A tryptophan, set on a helix among acidic and amide side chains, marked the site examined on eukaryotic translation initiation factor 4E-1, the mRNA cap-binding protein of wheat (Triticum aestivum). An 81-residue minibinder was mutated against this target, each mutant being built from and compared with the best sequence so far, called the working design. No experiment stood behind the structures or the outcomes; both were computed predictions.

Target sequence: MAEDTETRPASAGAEEREEGEIADDGDGSSAAAAGRITAHPLENAWTFWFDNPQGKSRQVAWGSTIHPIHTFSTVEDFWGLYNNIHNPSKLNVGADFHCFKNKIEPKWEDPICANGGKWTISCGRGKSDTFWLHTLLAMIGEQFDFGDEICGAVVSVRQKQERVAIWTKNAANEAAQISIGKQWKEFLDYKDSIGFIVHEDAKRSDKGPKNRYTV

Starting binder: MRRRIRFDIPELPPDPPDLPELRGPNVTRVLFSTDDGERYLIVNRLEPLSPTESRVRRYVFRVSPDGRLTLVERTEITYRA

This is the structural model for those sequences.
């Protein structure tokens, strides 16, 4: 198999050579503003992360493999990134993508995530591409009524299945979590029930944690 | 005020203007609308420059109600591995 280079291309792309905010024009008087003025801002800035499974062939405990790729805050920047990274179906088994609000790290130790939890959907291998993209678009486009509760989303490629998760801040806020879960199913046209797991419960359980909520 | 954006994926975005740089397998396009009812077509052309470096040329068009496209942004972004 050809070498797998997905781990770094997008993270190096965080150092853009041609500034979108500095567009060349013949007028000179508008150079500083042209690219920025025409961009379509998102409500939030988001950071896209990649977790590379290549380290699994060694010791998993050897350092975190989660790396930031790019931070974006415009529609145009999102698509510039997304169109230049692999879909989940092209990732190695064990890989994750994360897309979290800027300033929130995609780990449950992050103070904003610590009292939260996640909704998860599962699908067969190679089937998460559409679920992932539609989740990202609903999230960054602020289509959730309780979008302020959302920390980010994760897609996980595993040997037998793929999962997409939405992470939220306040697991105890039942009304917000139920709303997010129901809207998410609607956006994806997802038919099966889904469960919400509290991060703290998953940390303490020596067997799989139980769903706090189901929709 | 919360800014909402609805993406119109991926039915069949309008064809871009008939220009060579806007066609080919490395070109992607996305239609979206903003809450004020304006519609936009983003066209990205990926240009590999080296094994570790890629360039994306980005064009944004406003889509009028009759489907006419007006270029409102052209930018260039370089990504490195």
């Amino acid at each position: 198999m050809a070498e797998d280079t997905e781990t770094r291309p997008a993270s190096a792309g965080a150092e853009e050579r041609e500034e979108g905010e500095i567009a060349d024009d013949g007028d000179g008087s508008s150079a500083a503003a042209a690219g920025r003025i025409t961009a379509h801002p998102l409500e939030n800035a988001w950071t896209f992360w990649f977790d590379n499974p290549q380290g699994k062939s060694r010791q998993v405990a050897w350092g975190s493999t989660i790396h930031p790729i790019h931070t974006f805050s415009t529609v145009e920047d999102f698509w510039g990134l997304y169109n230049n990274i692999h879909n989940p179906s092209k990732l190695n088994v064990g890989a994750d993508f994360h897309c979290f609000k800027n300033k929130i790290e995609p780990k449950w130790e992050d103070p904003i995530c610590a009292n939260g939890g996640k909704w998860t959907i599962s699908c067969g291998r190679g089937k998460s591409d559409t679920f992932w993209l539609h989740t990202l678009l609903a999230m960054i486009g602020e289509q959730f009524d309780f979008g302020d509760e959302i920390c980010g989303a994760v897609v996980s490629v595993r040997q037998k299945q793929e999962r997409v998760a939405i992470w939220t801040k306040n697991a105890a806020n039942e009304a917000a979590q139920i709303s997010i879960g129901k809207q998410w199913k609607e956006f994806l046209d997802y038919k099966d029930s889904i469960g919400f797991i509290v991060h703290e419960d998953a940390k303490r359980s020596d067997k799989g944690p139980k769903n706090r909520y189901t929709v | 005020m919360r800014r909402r954006i609805r993406f119109d994926i991926p039915e069949l975005p309008p064809d871009p203007p008939d220009l060579p740089e806007l066609r080919g397998p490395n070109v992607t396009r996305v239609l979206f609308s903003t809450d004020d009812g304006e519609r936009y077509l983003i066209v990205n052309r990926l240009e590999p420059l080296s094994p570790t470096e890629s360039r994306v040329r980005r064009y944004v068009f406003r889509v009028s109600p009759d489907g006419r496209l007006t270029l409102v942004e052209r930018t260039e972004i370089t990504y490195r591995a």

The first mutant, Ile9→Pro with Ile42→Leu, was expected to bind far more tightly than the starting design, which could not be placed reliably on the target. Leu42, on the binder's second strand, lay against Glu76 and Trp79 of the target helix, while Pro9, in the N-terminal loop, made no lasting contact. Leucine may have fitted the helix better, or proline may have stiffened the loop, but the two effects were not separated. This mutant became the working design.

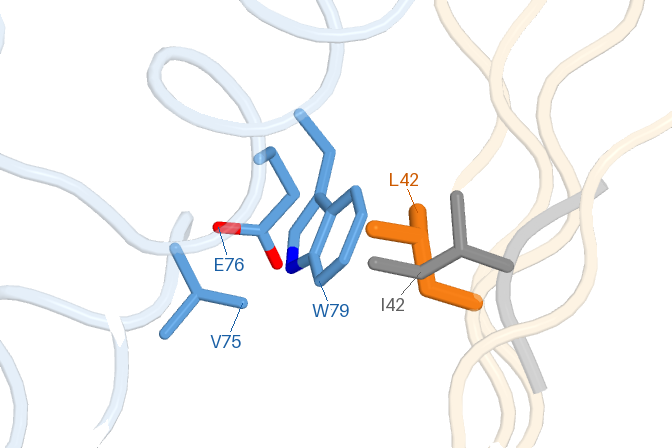
Ile42→Leu near target Val75, Glu76 and Trp79, with the old side chain gray, the new one orange and target residues blue. Throughout, dashed lines are the polar contacts of just the one model drawn; only those that persist from model to model count as bonds in the text.

With Ile77→Tyr and Tyr79→His in the fourth strand, predicted binding was comparable to that of the working design. Position 77 gained a contact with target Glu21. Position 79 left target Gly80 to touch Asn84 and hydrogen-bond to Arg17 and the Gly13 backbone. Most of the new partners lay in the target's probably flexible N-terminal stretch, which may explain why they added little. Neither mutation was kept.

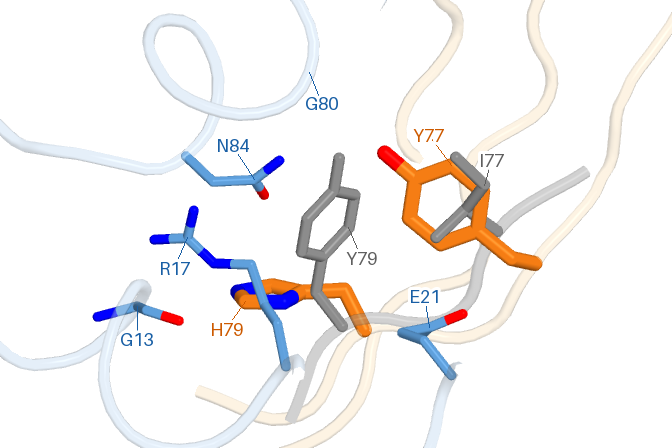
Tyr79→His and Ile77→Tyr near target Gly13, Arg17, Glu21 and Gly80, with the old binder overlaid on the new pose.

With Ala81→Phe at the C-terminus, the modelled affinity rose sharply. Alanine had made no stable contact, whereas the phenyl ring rested on target Asn84, and the binder shifted so that its Leu46 met target Asn83. The larger side chain plausibly anchored the binder at this end of the helix. Phe81 was carried forward.

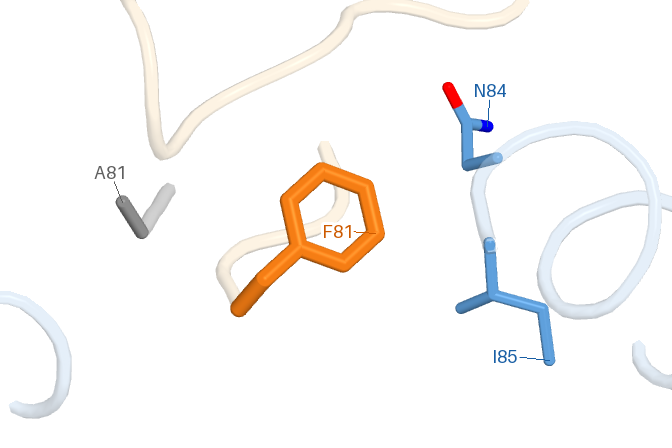
Ala81→Phe near target Asn84 and Ile85, with the old binder overlaid on the new pose.

When Thr34→Glu and Glu76→Gln were introduced, computed binding stayed about the same. Position 34, in the first strand, only grazed target His40 with either side chain. Gln76, in the fourth, reached target Ile22 where the glutamate had found no partner, but binder Phe7 lost touch with target Ile140. The working design was unchanged.

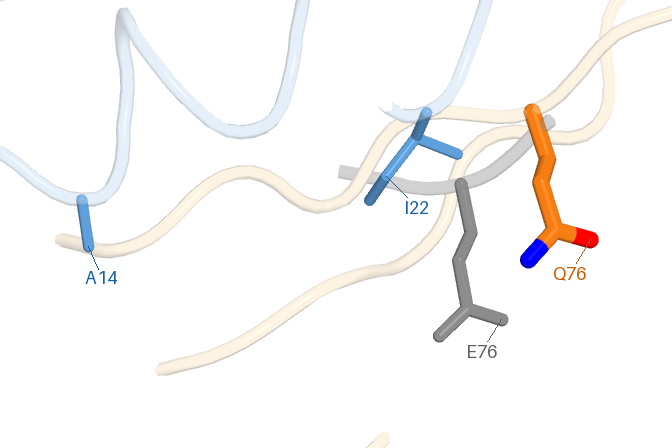
Binder Glu76→Gln near target Ala14 and Ile22.

The Ser54→Thr mutant was expected to bind about as tightly as the working design. This third-strand position kept its hydrogen bond to target Asn84 and, with an extra methyl group, also packed against it. Binder Leu46 meanwhile lost contact with the same asparagine, perhaps cancelling the gain. Serine was retained.

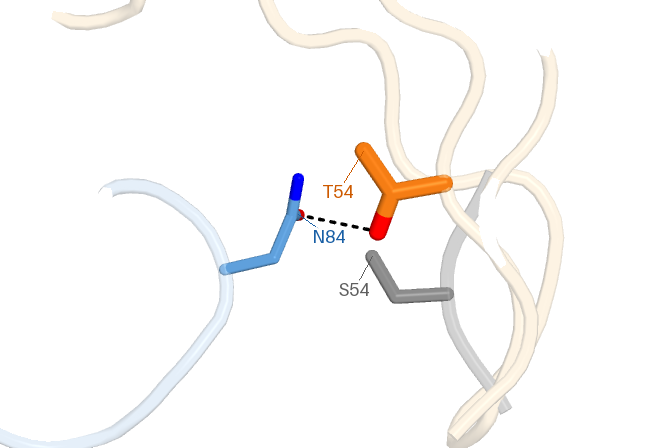
Ser54→Thr beside target Asn84.

After Thr78→Val in the fourth strand, binding was predicted to be comparable. Neither side chain engaged the target consistently, so replacing a hydroxyl with a methyl presumably mattered little, although the pose moved. The mutation was not adopted.

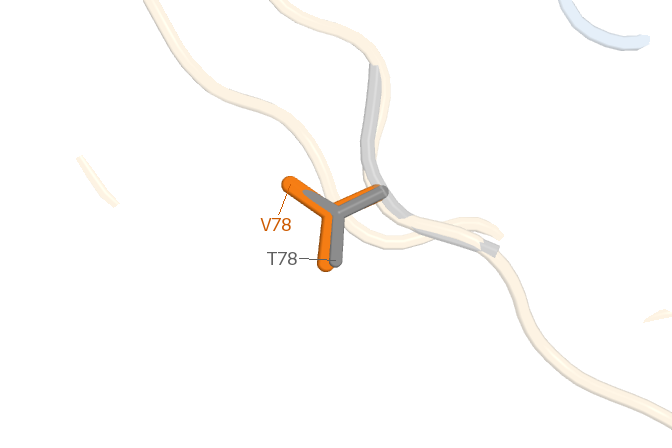
Thr78→Val, with the old binder overlaid on the new pose and no target residue near enough to draw.

With Leu42→Tyr, the computed affinity fell steeply. Leucine had fitted against target Glu76 and Trp79, but the mutant had no dependable binding pose. The longer, rigid phenol was probably too bulky or too polar for this spot on the helix. Leu42 stayed.

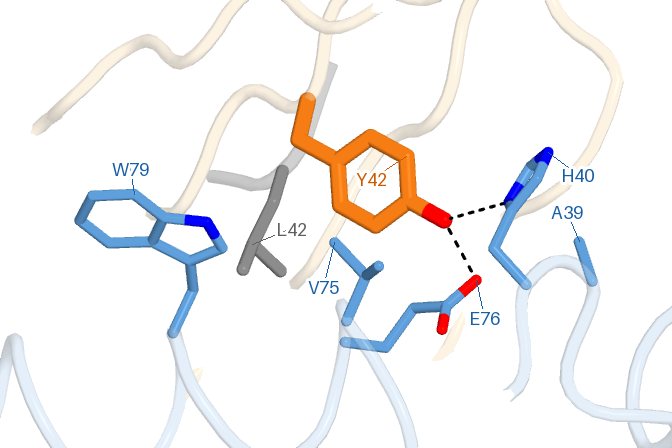
Binder Leu42→Tyr near target His40, Val75, Glu76 and Trp79.

Introducing Arg2→Val, Arg3→Asn and Glu53→Tyr weakened predicted binding. In the N-terminal loop, Val2 still touched target Glu43 and Glu142 but could not form the arginine's salt bridges to Glu142 and Asp148. Asn3 hydrogen-bonded to the target backbone at Pro41 instead of Leu42, and Tyr53, in the third strand, gained a hydrogen bond to target Arg17. Lost charge pairing with the acidic patch was a likely cause, though it was not tested alone. All three mutations were discarded.

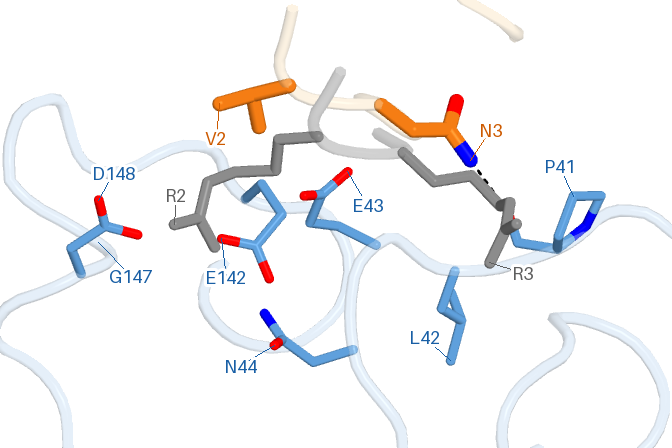
Arg2→Val and Arg3→Asn near target Pro41, Glu43, Glu142 and Asp148.

The Arg58→Asn mutant was expected to hold the target about as tightly as the working design. The shorter third-strand side chain gave up a hydrogen bond to the backbone of target Glu76 but still lay against that residue. In the shifted pose, binder Val56 and Val60 reached target Gly80 and His40, respectively, possibly compensating. Arginine was retained.

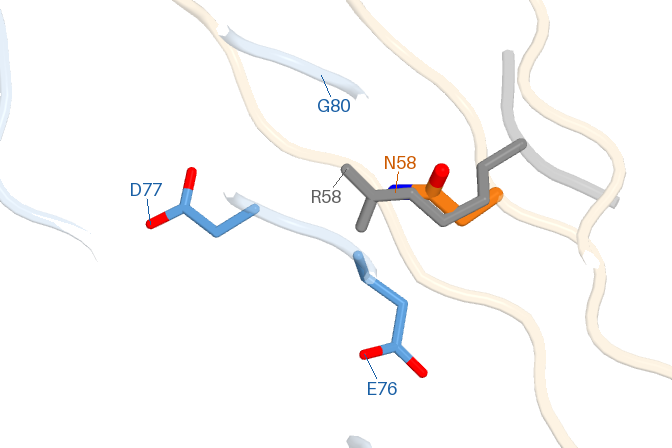
Arg58→Asn near target Glu76, Asp77 and Gly80.

For Ile5→Tyr with Glu53→Gln, modelled binding was comparable. Like isoleucine, Tyr5 in the N-terminal loop touched target Val75 and used its backbone to hydrogen-bond to Gly141 and Gln143. It also reached target His40, Pro41 and Leu42, while position 53 stayed disengaged. The backbone bonds may therefore have mattered more than side-chain size. Neither mutation was kept.

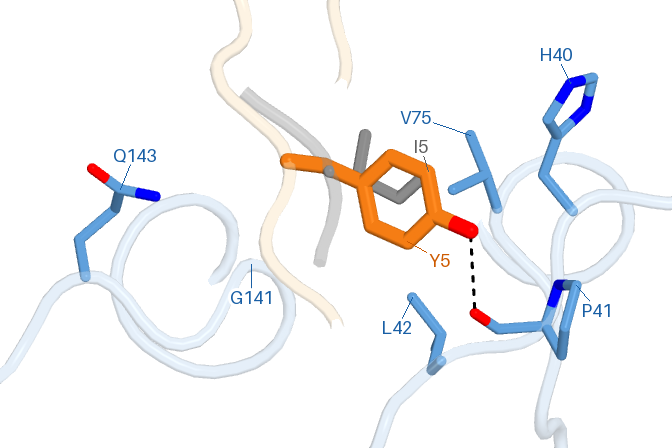
Ile5→Tyr among target His40, Pro41, Leu42, Val75, Gly141 and Gln143.

With Phe7→Leu in the same loop, predicted affinity dropped greatly. The phenyl ring had occupied a hydrophobic patch formed by target Val75, Trp79, Leu137 and Ile140, and without it the binder could no longer be positioned with confidence. Leucine, though also nonpolar, apparently lacked the size or flat aromatic face to fill this space. Phe7 was retained.

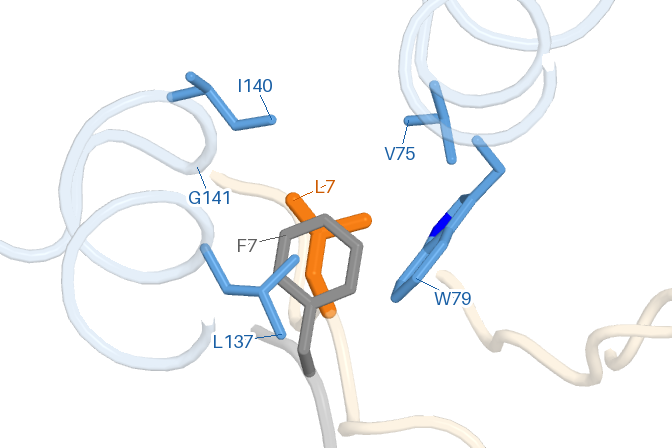
Phe7→Leu among target Val75, Trp79, Leu137 and Ile140.

When Arg29→Ala, Asn44→Gln and Glu76→Gln were introduced, computed binding improved slightly. In the second strand, Asn44 had hydrogen-bonded to target Asn83; the longer glutamine instead lay on target Trp79 and bonded to its backbone. Gln76 touched target Glu21, and first-strand position 29 remained out of steady contact. The shifted pose also brought binder Pro10 onto target Trp79, Leu133 and Leu137. Fuller burial of the tryptophan may have helped, but no single mutation could be credited. All three entered the working design.

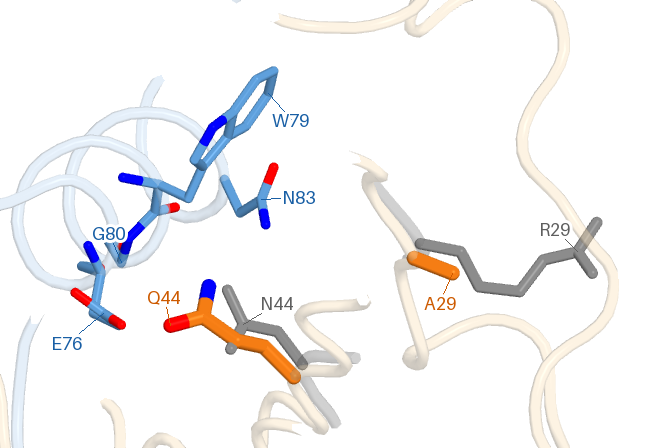
Asn44→Gln and Arg29→Ala, shown with target Glu76, Trp79, Gly80 and Asn83.

The mutant carrying Val30→Arg, Gln76→Ser and Ile77→Phe was expected to bind more weakly than this new working design. Arg30, in the first strand, touched target Trp79 as valine had, but put a charge beside a largely nonpolar surface. Position 76 moved from target Glu21 to Asp27, and position 77 from target Ala14 and Glu15 to Ile22 and Asp24. Disturbance around the tryptophan, which also lost binder Pro10, may have outweighed new salt bridges to the target's N-terminal stretch. The set was rejected.

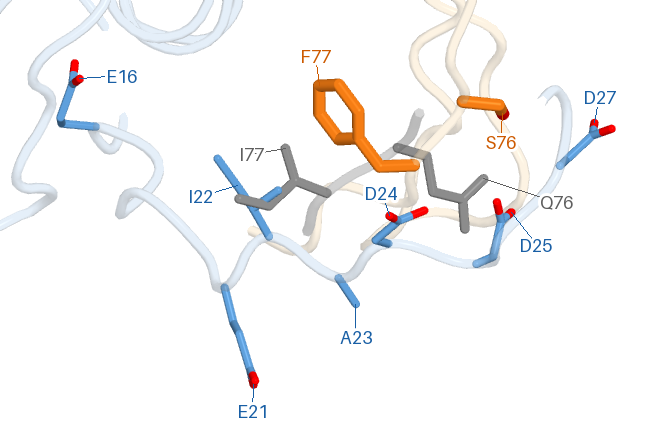
Gln76→Ser and Ile77→Phe near target Glu21, Ile22, Asp24 and Asp27.

With Thr28→Ala and Val56→Asn, binding was predicted to be similar. Alanine removed the first strand's hydrogen bond to target Asn83, while Asn56 in the third strand formed one to target Asn84, which valine had only brushed. One polar contact seemed to replace another, and the working design stood.

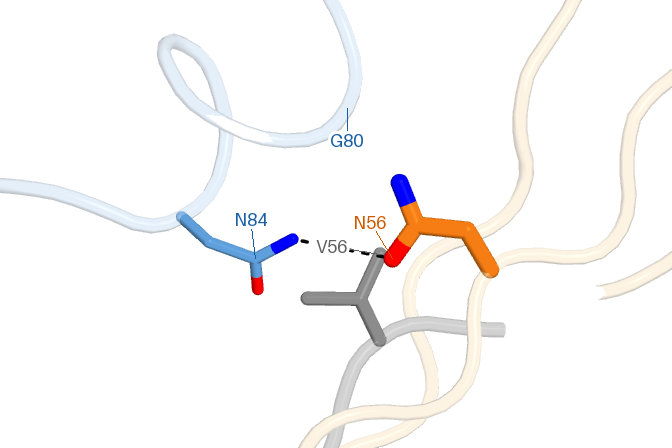
Val56→Asn near target Gly80 and Asn84.

With Thr75→Ser, Gln76→Glu and Ile77→Val, modelled affinity stayed roughly where it was. Position 75 lost a marginal contact with target Ile22, position 76 left target Glu21 and bonded through its backbone to Arg36, and position 77 moved to target Asp27. This part of the fourth strand appeared to exchange partners at little cost. None of the mutations was kept.

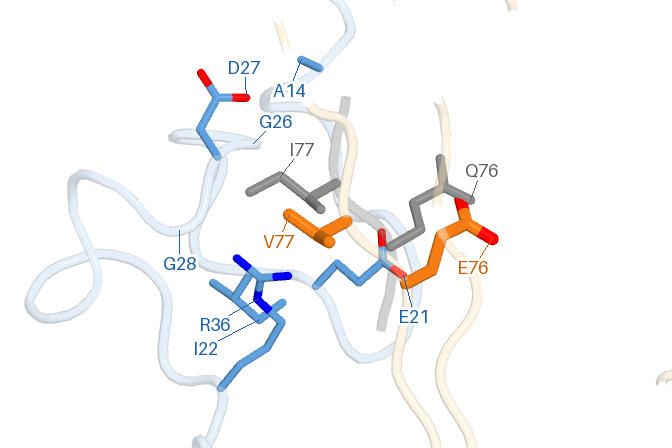
Ile77→Val and Gln76→Glu near target Ala14, Glu21, Asp27 and Arg36.

When Thr78→Val was introduced into the updated working design, predicted binding hardly changed. Threonine had skimmed target Glu18, whereas valine formed a backbone-to-backbone hydrogen bond with target Gly13. New salt bridges from binder Arg57 and Arg58 to target Glu18 and Glu15 came with the loss of binder Pro10 from target Trp79. Threonine was retained.

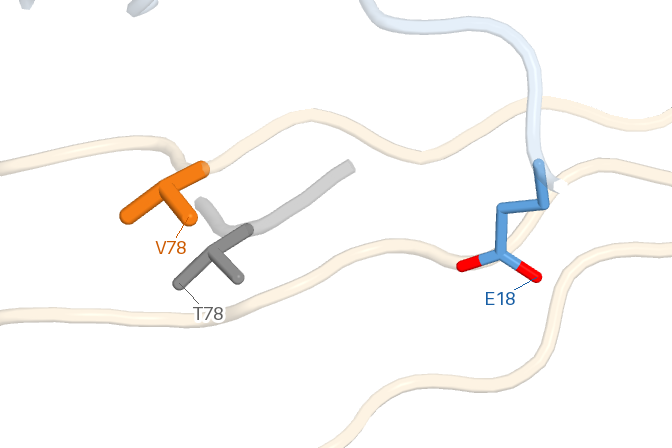
Thr78→Val beside target Glu18.

The Glu47→Thr and Thr75→Ser mutant was expected to bind more weakly. Second-strand position 47 had no stable target partner before or after, and position 75 traded its light touch on target Ile22 for packing against Glu18. These local contacts did not explain the decline. Farther away, binder Pro10 left target Trp79, Leu133 and Leu137, a loss that new contacts from Pro9 may not have made good. Both mutations were dropped.

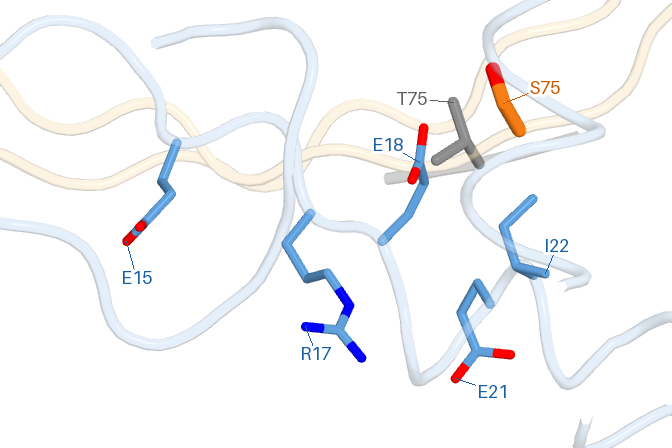
Thr75→Ser near target Glu18, Glu21 and Ile22.

After Tyr79→Asn, computed binding was poorer. The binder's tyrosine had lain against target His70 and Gly80 and hydrogen-bonded to Asp77, while asparagine only just reached target Asn84. Because histidine had been tolerated here in an earlier double mutant, the loss of a ring large enough to span the gap was a plausible cause. Tyr79 was kept.

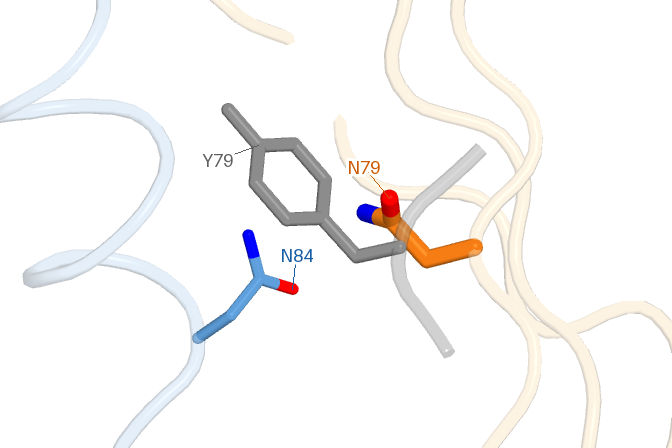
Tyr79→Asn near target Asn84, with the old binder overlaid on the new pose.

The best design overall thus carried Ile9→Pro, Arg29→Ala, Ile42→Leu, Asn44→Gln, Glu76→Gln and Ala81→Phe. It had a confidently modelled interface and was predicted to bind far better than the starting design.

Final binder: MRRRIRFDPPELPPDPPDLPELRGPNVTAVLFSTDDGERYLLVQRLEPLSPTESRVRRYVFRVSPDGRLTLVERTQITYRF

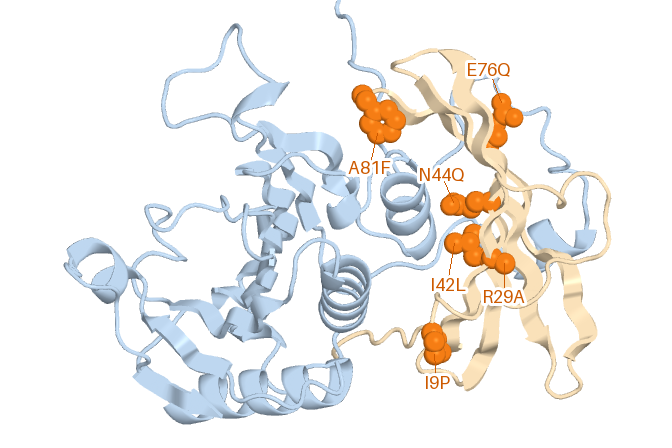
The final complex, with the target pale blue, the binder pale orange and side chains that differ from the start as orange spheres.

Taken together, the predictions favored a binder that surrounded target Trp79 with well-fitted nonpolar side chains. The clearest requirements were phenylalanine at binder position 7 and leucine at 42, with Pro10, Val30 and Gln44 completing the enclosure. Farther along the helix, they favored aromatic rings at binder position 81, against target Asn84, and at position 79, against target His70 and Gly80. On the other side of the site, the backbone of binder position 5 bonded to target Gly141 and Gln143 with either isoleucine or tyrosine present, and arginine at position 2 appeared to suit target Glu142 and Asp148.

The predictions disfavored leucine at binder position 7, tyrosine at 42 and a short amide at 79. Less certainly, since these came with other mutations, they argued against removing the arginines at 2 and 3 or placing a charge at 30. Added contacts with the target's acidic N-terminal stretch, even salt bridges, varied from mutant to mutant and brought no consistent gain in predicted binding.